# Shaping a minibinder against a DUF6036 protein

The target is a DUF6036 domain-containing protein from unclassified Chloroflexota: MDRDDLARVLGEVDRRLSASCDIAIVGGAAMILHFGARRATRDVDMLLLRGDTTELRQAIEAVAQRNDLPEDWMSDAAKGFADILPSDFYHRLTPLELPLQRLRVYALGCPEQTAMKIVALREQDLEDLELLLPQLSESDKRTLVAIMNHVSGFRMDWAQRIKYFLEEQGWPTE

The starting design is an 82-residue minibinder: NPPLESLRGKIRRKWFIFKIDMHNLYVFIATGNTDKEMLDELVDSLDDASESFRDFLRENGLEFPAKKVSKIYFAFLGKVFQ

Predicted structure:
Amino acid sequence: MDRDDLARVLGEVDRRLSASCDIAIVGGAAMILHFGARRATRDVDMLLLRGDTTELRQAIEAVAQRNDLPEDWMSDAAKGFADILPSDFYHRLTPLELPLQRLRVYALGCPEQTAMKIVALREQDLEDLELLLPQLSESDKRTLVAIMNHVSGFRMDWAQRIKYFLEEQGWPTE
Amino acid sequence: NPPLESLRGKIRRKWFIFKIDMHNLYVFIATGNTDKEMLDELVDSLDDASESFRDFLRENGLEFPAKKVSKIYFAFLGKVFQ
């Protein structure tokens, strides 16, 4: 699914909702819809921020069936990664400009998206980081350090990935 | 040359992943961490990165940089035994 495909299938989910639902998209879909990546992705990873989980899942399944997509084409599989984010990540959520009525779609802030890519550390993530790094402000770099310190409390290995990456860029780690 | 630049880019990314995985496993050991699930994940990640890097080098007729890998490994050991 490229940018136009993603916008279309999200519109189909939106039209099947009766109540408002707030999500943050992450991973490849966020790169395409918000951070300027020119590629396709197979799925939409999201964080449910607010709304009825049952209605959303039913809408996702109906759209999958209609569009011959995998059952898990859109899922909250990324909810385990939400634990790496300090609770202030909500302040940097950026609403996407999609013609949606009930489904409200946000992207993570650039530092949060960057941290998640560093922790994932796959080859595609390193390509995506090449696109994300020029978009980081000096304040965003300080936020990355704060995320690293937050993560060090429960996943030292993930915090070390962030630290090592910052050091390789010549950026402050304190 | 786009093919040569693409090859260098892929080598750099595979090397970077392998290097980070070596460092993370090493830090886990050096700090006396006992979380078995985290250890299993780190070992699996390092094995995957090492195999991917070795396979890519072999497929492209390139030598594994054994000396550079050993230098990084010994640098990590020096930090542990300080």

The target site has an acidic edge (E123, E127, E130), a hydrophobic middle (L121, L126, Y164, F165) bordered by E167 and E168, and a mixed patch running from R155 to R161. The binder lays its first helix across the site, while its second meets the mixed patch. Residues numbered above 100 are the target's, and the rest are the binder's.

However plausible they look, all structures and binding effects here are computed, not measured. Each step edits the parent sequence, meaning the best design so far.

## Around the target's R161

Is D21N/S45K likely to improve, impair or maintain binding? The prediction is a large improvement. D21 and S45 only graze R161, whereas N21 hydrogen-bonds to it and K45 to the V119 backbone, despite R161's like charge nearby. N24 also engages R161, and R13 gains a salt bridge to E127. Better hydrogen bonding may explain the gain, though neither edit is tested alone. Both enter the parent sequence.

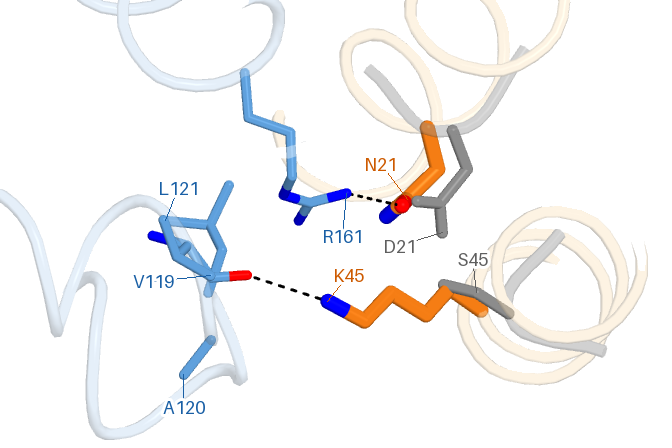
D21N and S45K beside target V119, A120, L121 and R161, with old side chains gray, new ones orange and target residues blue. Here and below, any dashes link polar atoms that lie close in one sampled model; only those that persist from model to model count as bonds in the text.

Does N21Q/N24Y bind at least as well as the parent sequence? No, it is predicted to fall far short. Hydrogen bonds to R161 and the D157 backbone give way to bonds with the L121 and I118 backbones. Y24 rests against L121 and R161, but the binder shifts, suggesting that the larger side chains do not fit the original arrangement.

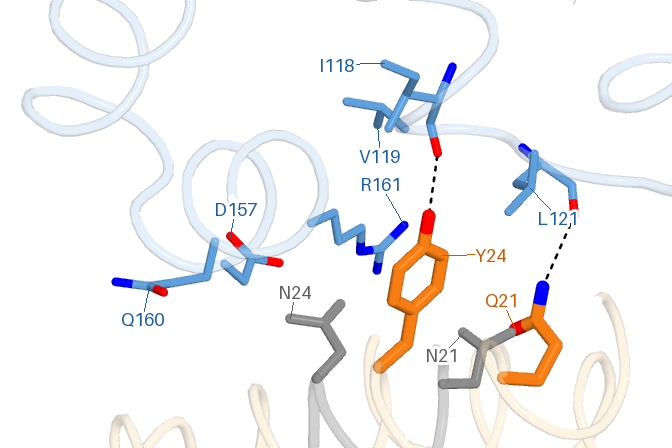
N21Q and N24Y with target I118, L121, D157 and R161.

## Along the hydrophobic middle

Is I20L/N33L likely to make the binder stickier? No, it is modelled as far less sticky. L20 keeps isoleucine's partners, L121 and Y164, while loop residue 33 nearly loses touch with M156. The N21–R161 and N24–D157 hydrogen bonds and the R13–E127 salt bridge disappear. The contacts do not reveal which edit causes those losses.

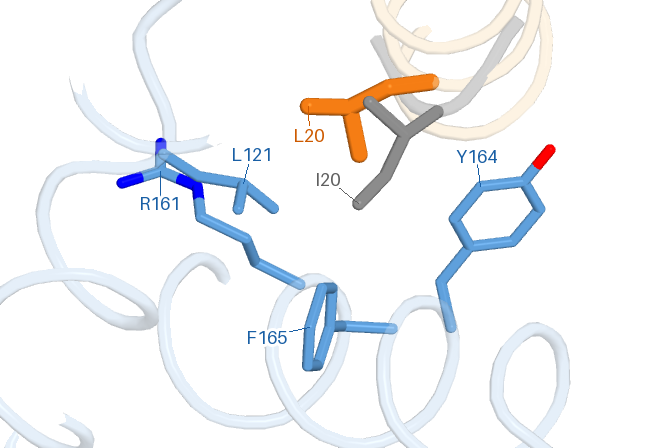
I20L with target L121, R161, Y164 and F165.

Is R13I/F16P an upgrade? No, it is a large predicted downgrade, with no reliable placement on the target. In the parent sequence, R13 pairs with E127 and E130, and F16 nestles against L126 and F165. Isoleucine cannot form salt bridges and proline tends to break helices, so either edit could be responsible.

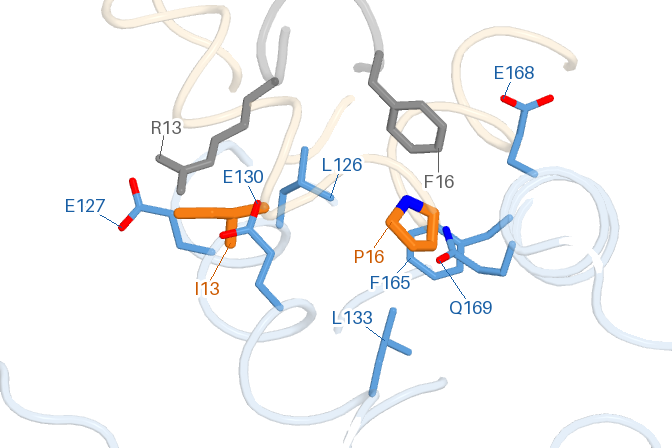
R13I and F16P laid onto the parent's pose, near target L126, E127, E130 and F165.

Does R12K/H23R represent an improvement in binding? Yes, the computed binding improves. Position 12 has no lasting target contact before or after. R23 keeps histidine's contact with Y164 and adds a salt bridge to E167, plausibly because its long chain can lie along the ring and still deliver a positive charge. F28 also settles against M156 and D157, although the F16–Y164 and V27–Q160 contacts lapse. Both edits carry forward.

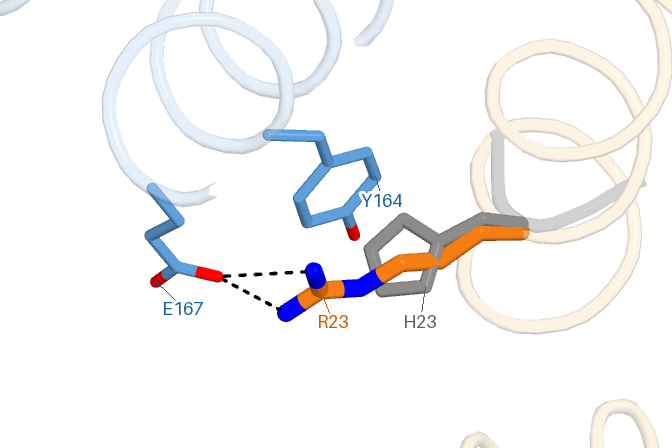
H23R with target Y164 and E167.

## The flanks of the site

True or false: does F16D/E41D/K45R make a weaker binder? True, it is predicted to be much weaker, and no convincing complex emerges. F16D puts a charge where a ring meets L126 and F165, which is probably costly. E41D shortens the side chain that pairs with R155, and K45R enlarges the one now bonded to the A120 backbone. Any of them may contribute.

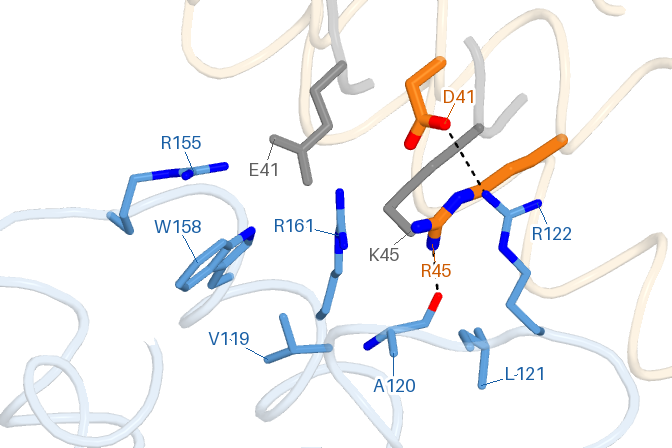
E41D and K45R with target A120, R155, W158 and R161.

Should R13Y/N24Y help binding, hurt it or leave it alone? It is expected to hurt badly, leaving the binder's position uncertain. Tyrosine lacks the charge R13 offers E127 and E130, and it is much bulkier than N24, which hydrogen-bonds to the D157 backbone. The binder may be losing its grip on both flanks.

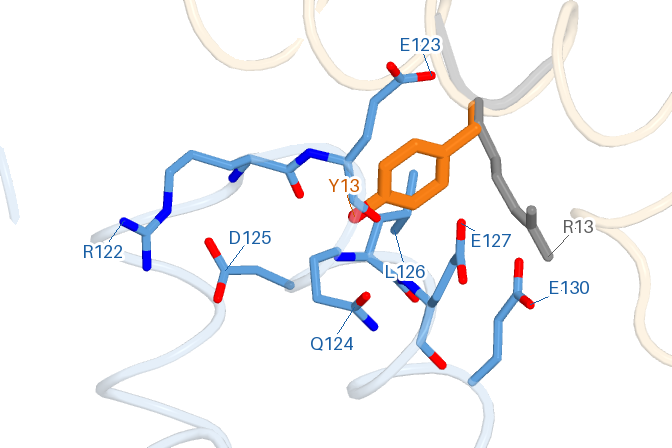
R13Y laid onto the parent's pose, near target E123, L126, E127 and E130.

Does K10R/M38L clear the bar set by the parent sequence? No, its predicted binding falls well below it. R10 only brushes E123, where K10 has no steady contact. L38 trades methionine's contacts with R155 and D157 for M156, and the K19–E168 salt bridge is lost. Branched leucine may follow this surface less well than flexible methionine.

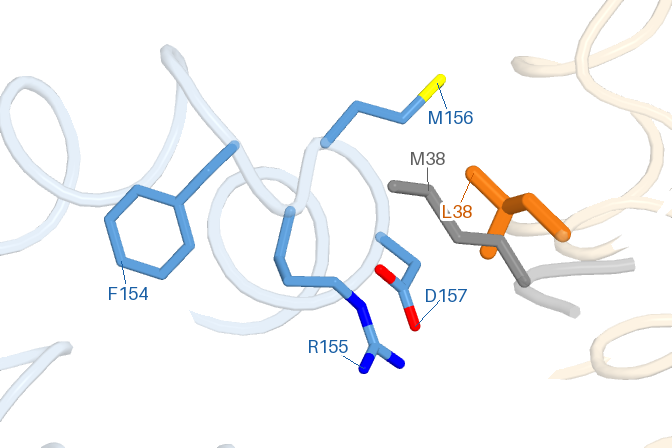
M38L with target F154, R155, M156 and D157.

## Across the binder's first helix

Would R23P/F28S make the binder stickier? No, it is predicted to be far less sticky, with no dependable bound arrangement. The edits remove the arginine that meets Y164 and E167 and the ring that covers M156 and D157. Proline may also distort the helix carrying most of the interface.

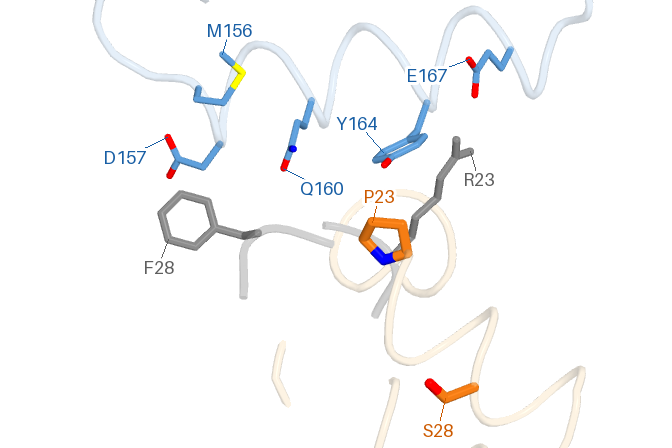
R23P and F28S with target M156, D157, Y164 and E167.

Does I17R/K19Y/F28Y count as an upgrade? No, it is modelled as a steep downgrade. R17 keeps isoleucine's neighbors and adds a salt bridge to E123 and a hydrogen bond to the L121 backbone. But Y19 exchanges a salt bridge to E168 for a hydrogen bond, Y28 leaves M156 and D157, and the R13–E127 bridge and K45–A120 bond break. The new polar contacts apparently fail to repay those losses.

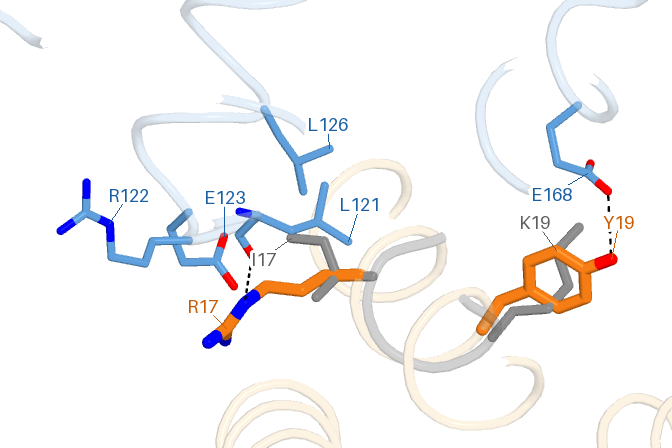
I17R and K19Y with target L121, E123, L126 and E168.

Is R13Y/F28A/E41R an improvement? No, it is a large computed regression, and the binder cannot be placed with confidence. R13's charge and F28's ring both go. Position 41 no longer puts an acid near D157, but it now offers a positive charge to its former partner R155, which probably repels it.

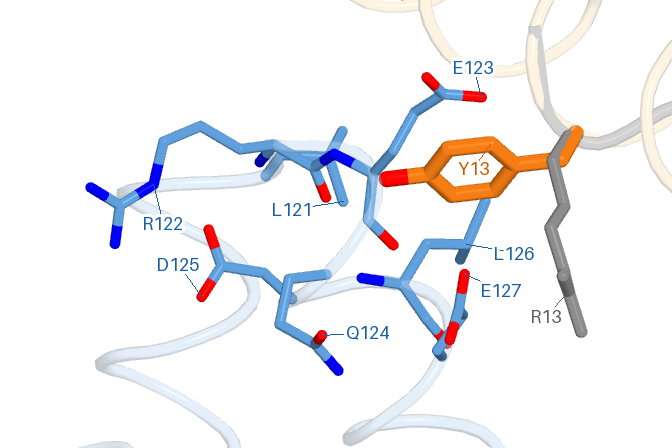
R13Y laid onto the parent's pose, near target R122, E123, L126 and E127.

Is it true that R13F/F16Y weakens binding? Yes, sharply so in the prediction, which yields no trustworthy pose. Phenylalanine cannot replace R13's salt bridges to E127 and E130, and Y16 adds a hydroxyl to a ring lying against L126 and F165. Every replacement of R13 so far fares badly, which points to its charge, though each comes with other edits.

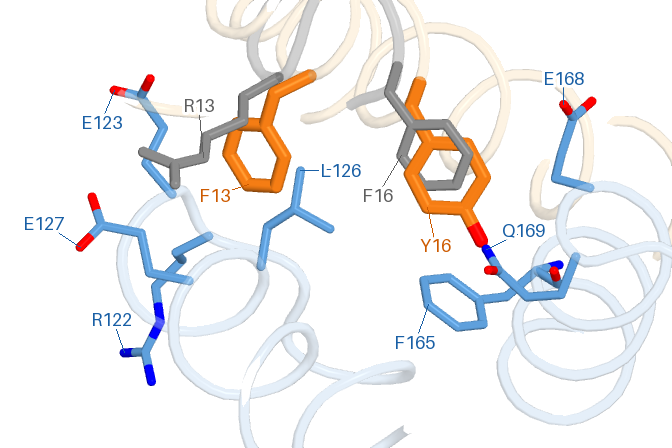
R13F and F16Y laid onto the parent's pose, near target L126, E127, F165 and E168.

## The mixed patch and the acidic edge

Will N24Y/V27L/K45W improve, impair or maintain binding? It is predicted to impair it greatly, with no clear binding geometry. N24 and K45 hydrogen-bond to the target backbone at D157 and A120, while V27 only skims Y164. Large rings at 24 and 45 probably disrupt those bonds and crowd the space around R161.

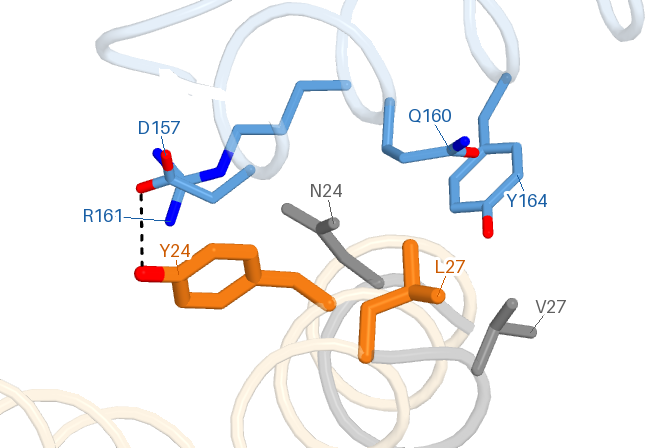
N24Y and V27L with target D157, Q160, R161 and Y164.

Can K10R/F16L/V27Y match the parent sequence? Yes, and it surpasses it in predicted binding. This time R10 forms a salt bridge with E123. L16 keeps L126 and E168 but gives up F165, which I20 picks up. Y27 reaches M156 and Q160, where valine makes little contact with the target. The added reach seems to outweigh losses that include the N21–R161 hydrogen bond, though the credit cannot be divided. All three edits join the parent sequence.

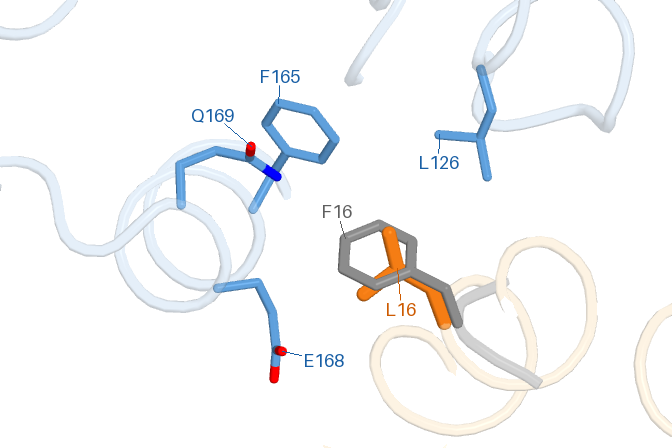
F16L with target L126, F165, E168 and Q169.

Is K14E/M38W likely to give a stickier binder? No, it is expected to be much less sticky, and its placement is unresolved. K14E turns a salt bridge with E123 into a likely repulsion, and tryptophan may be too large for M38's spot against D157.

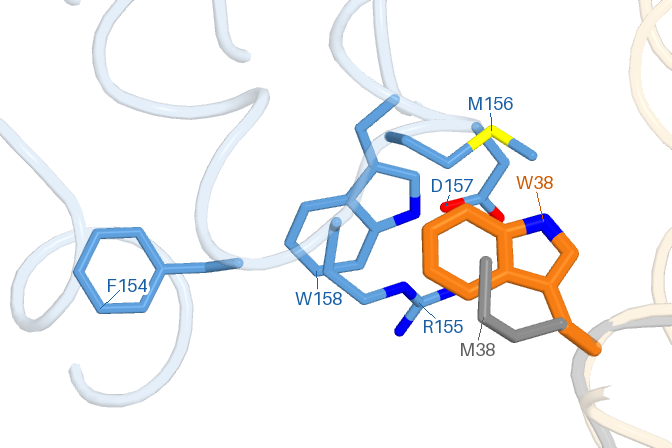
M38W laid onto the parent's pose, near target R155, M156, D157 and W158.

## The whole interface

The best design carries K10R/R12K/F16L/D21N/H23R/V27Y/S45K. It is predicted to bind far better than the start, with a confidently modelled interface.

Its sequence is: NPPLESLRGRIKRKWLIFKINMRNLYYFIATGNTDKEMLDELVDKLDDASESFRDFLRENGLEFPAKKVSKIYFAFLGKVFQ

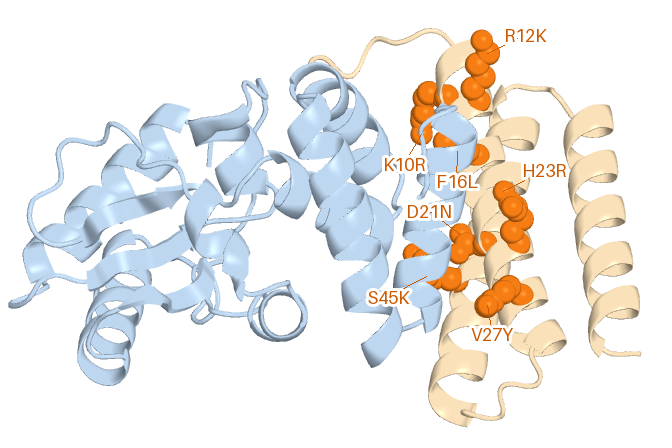
The whole final complex, with the target pale blue, the binder pale orange and side chains that differ from the start as orange spheres.

The predictions favor a helix that meets the target's acids with positive charges: R10 and K14 at E123, R13 at E127 and E130, K19 at E168, and R23 at E167. Between them, hydrophobic side chains at 16, 17 and 20 cover L121, L126, Y164 and F165. Either leucine or phenylalanine serves at 16.

Around R161, they favor hydrogen-bonding side chains, with N24 and K45 reaching the target backbone. Aromatic Y27 and F28 cover M156, while the second helix sets M38 and L42 against D157 and pairs E41 with R155.

They disfavor proline in the first helix, losing R13's charge, acids at 14 or 16, bulky rings at 24 or 45, and replacing F28 or M38. Because every step combines edits, these preferences are inferences, best supported where the pattern recurs, as at binder positions 13, 24 and 28.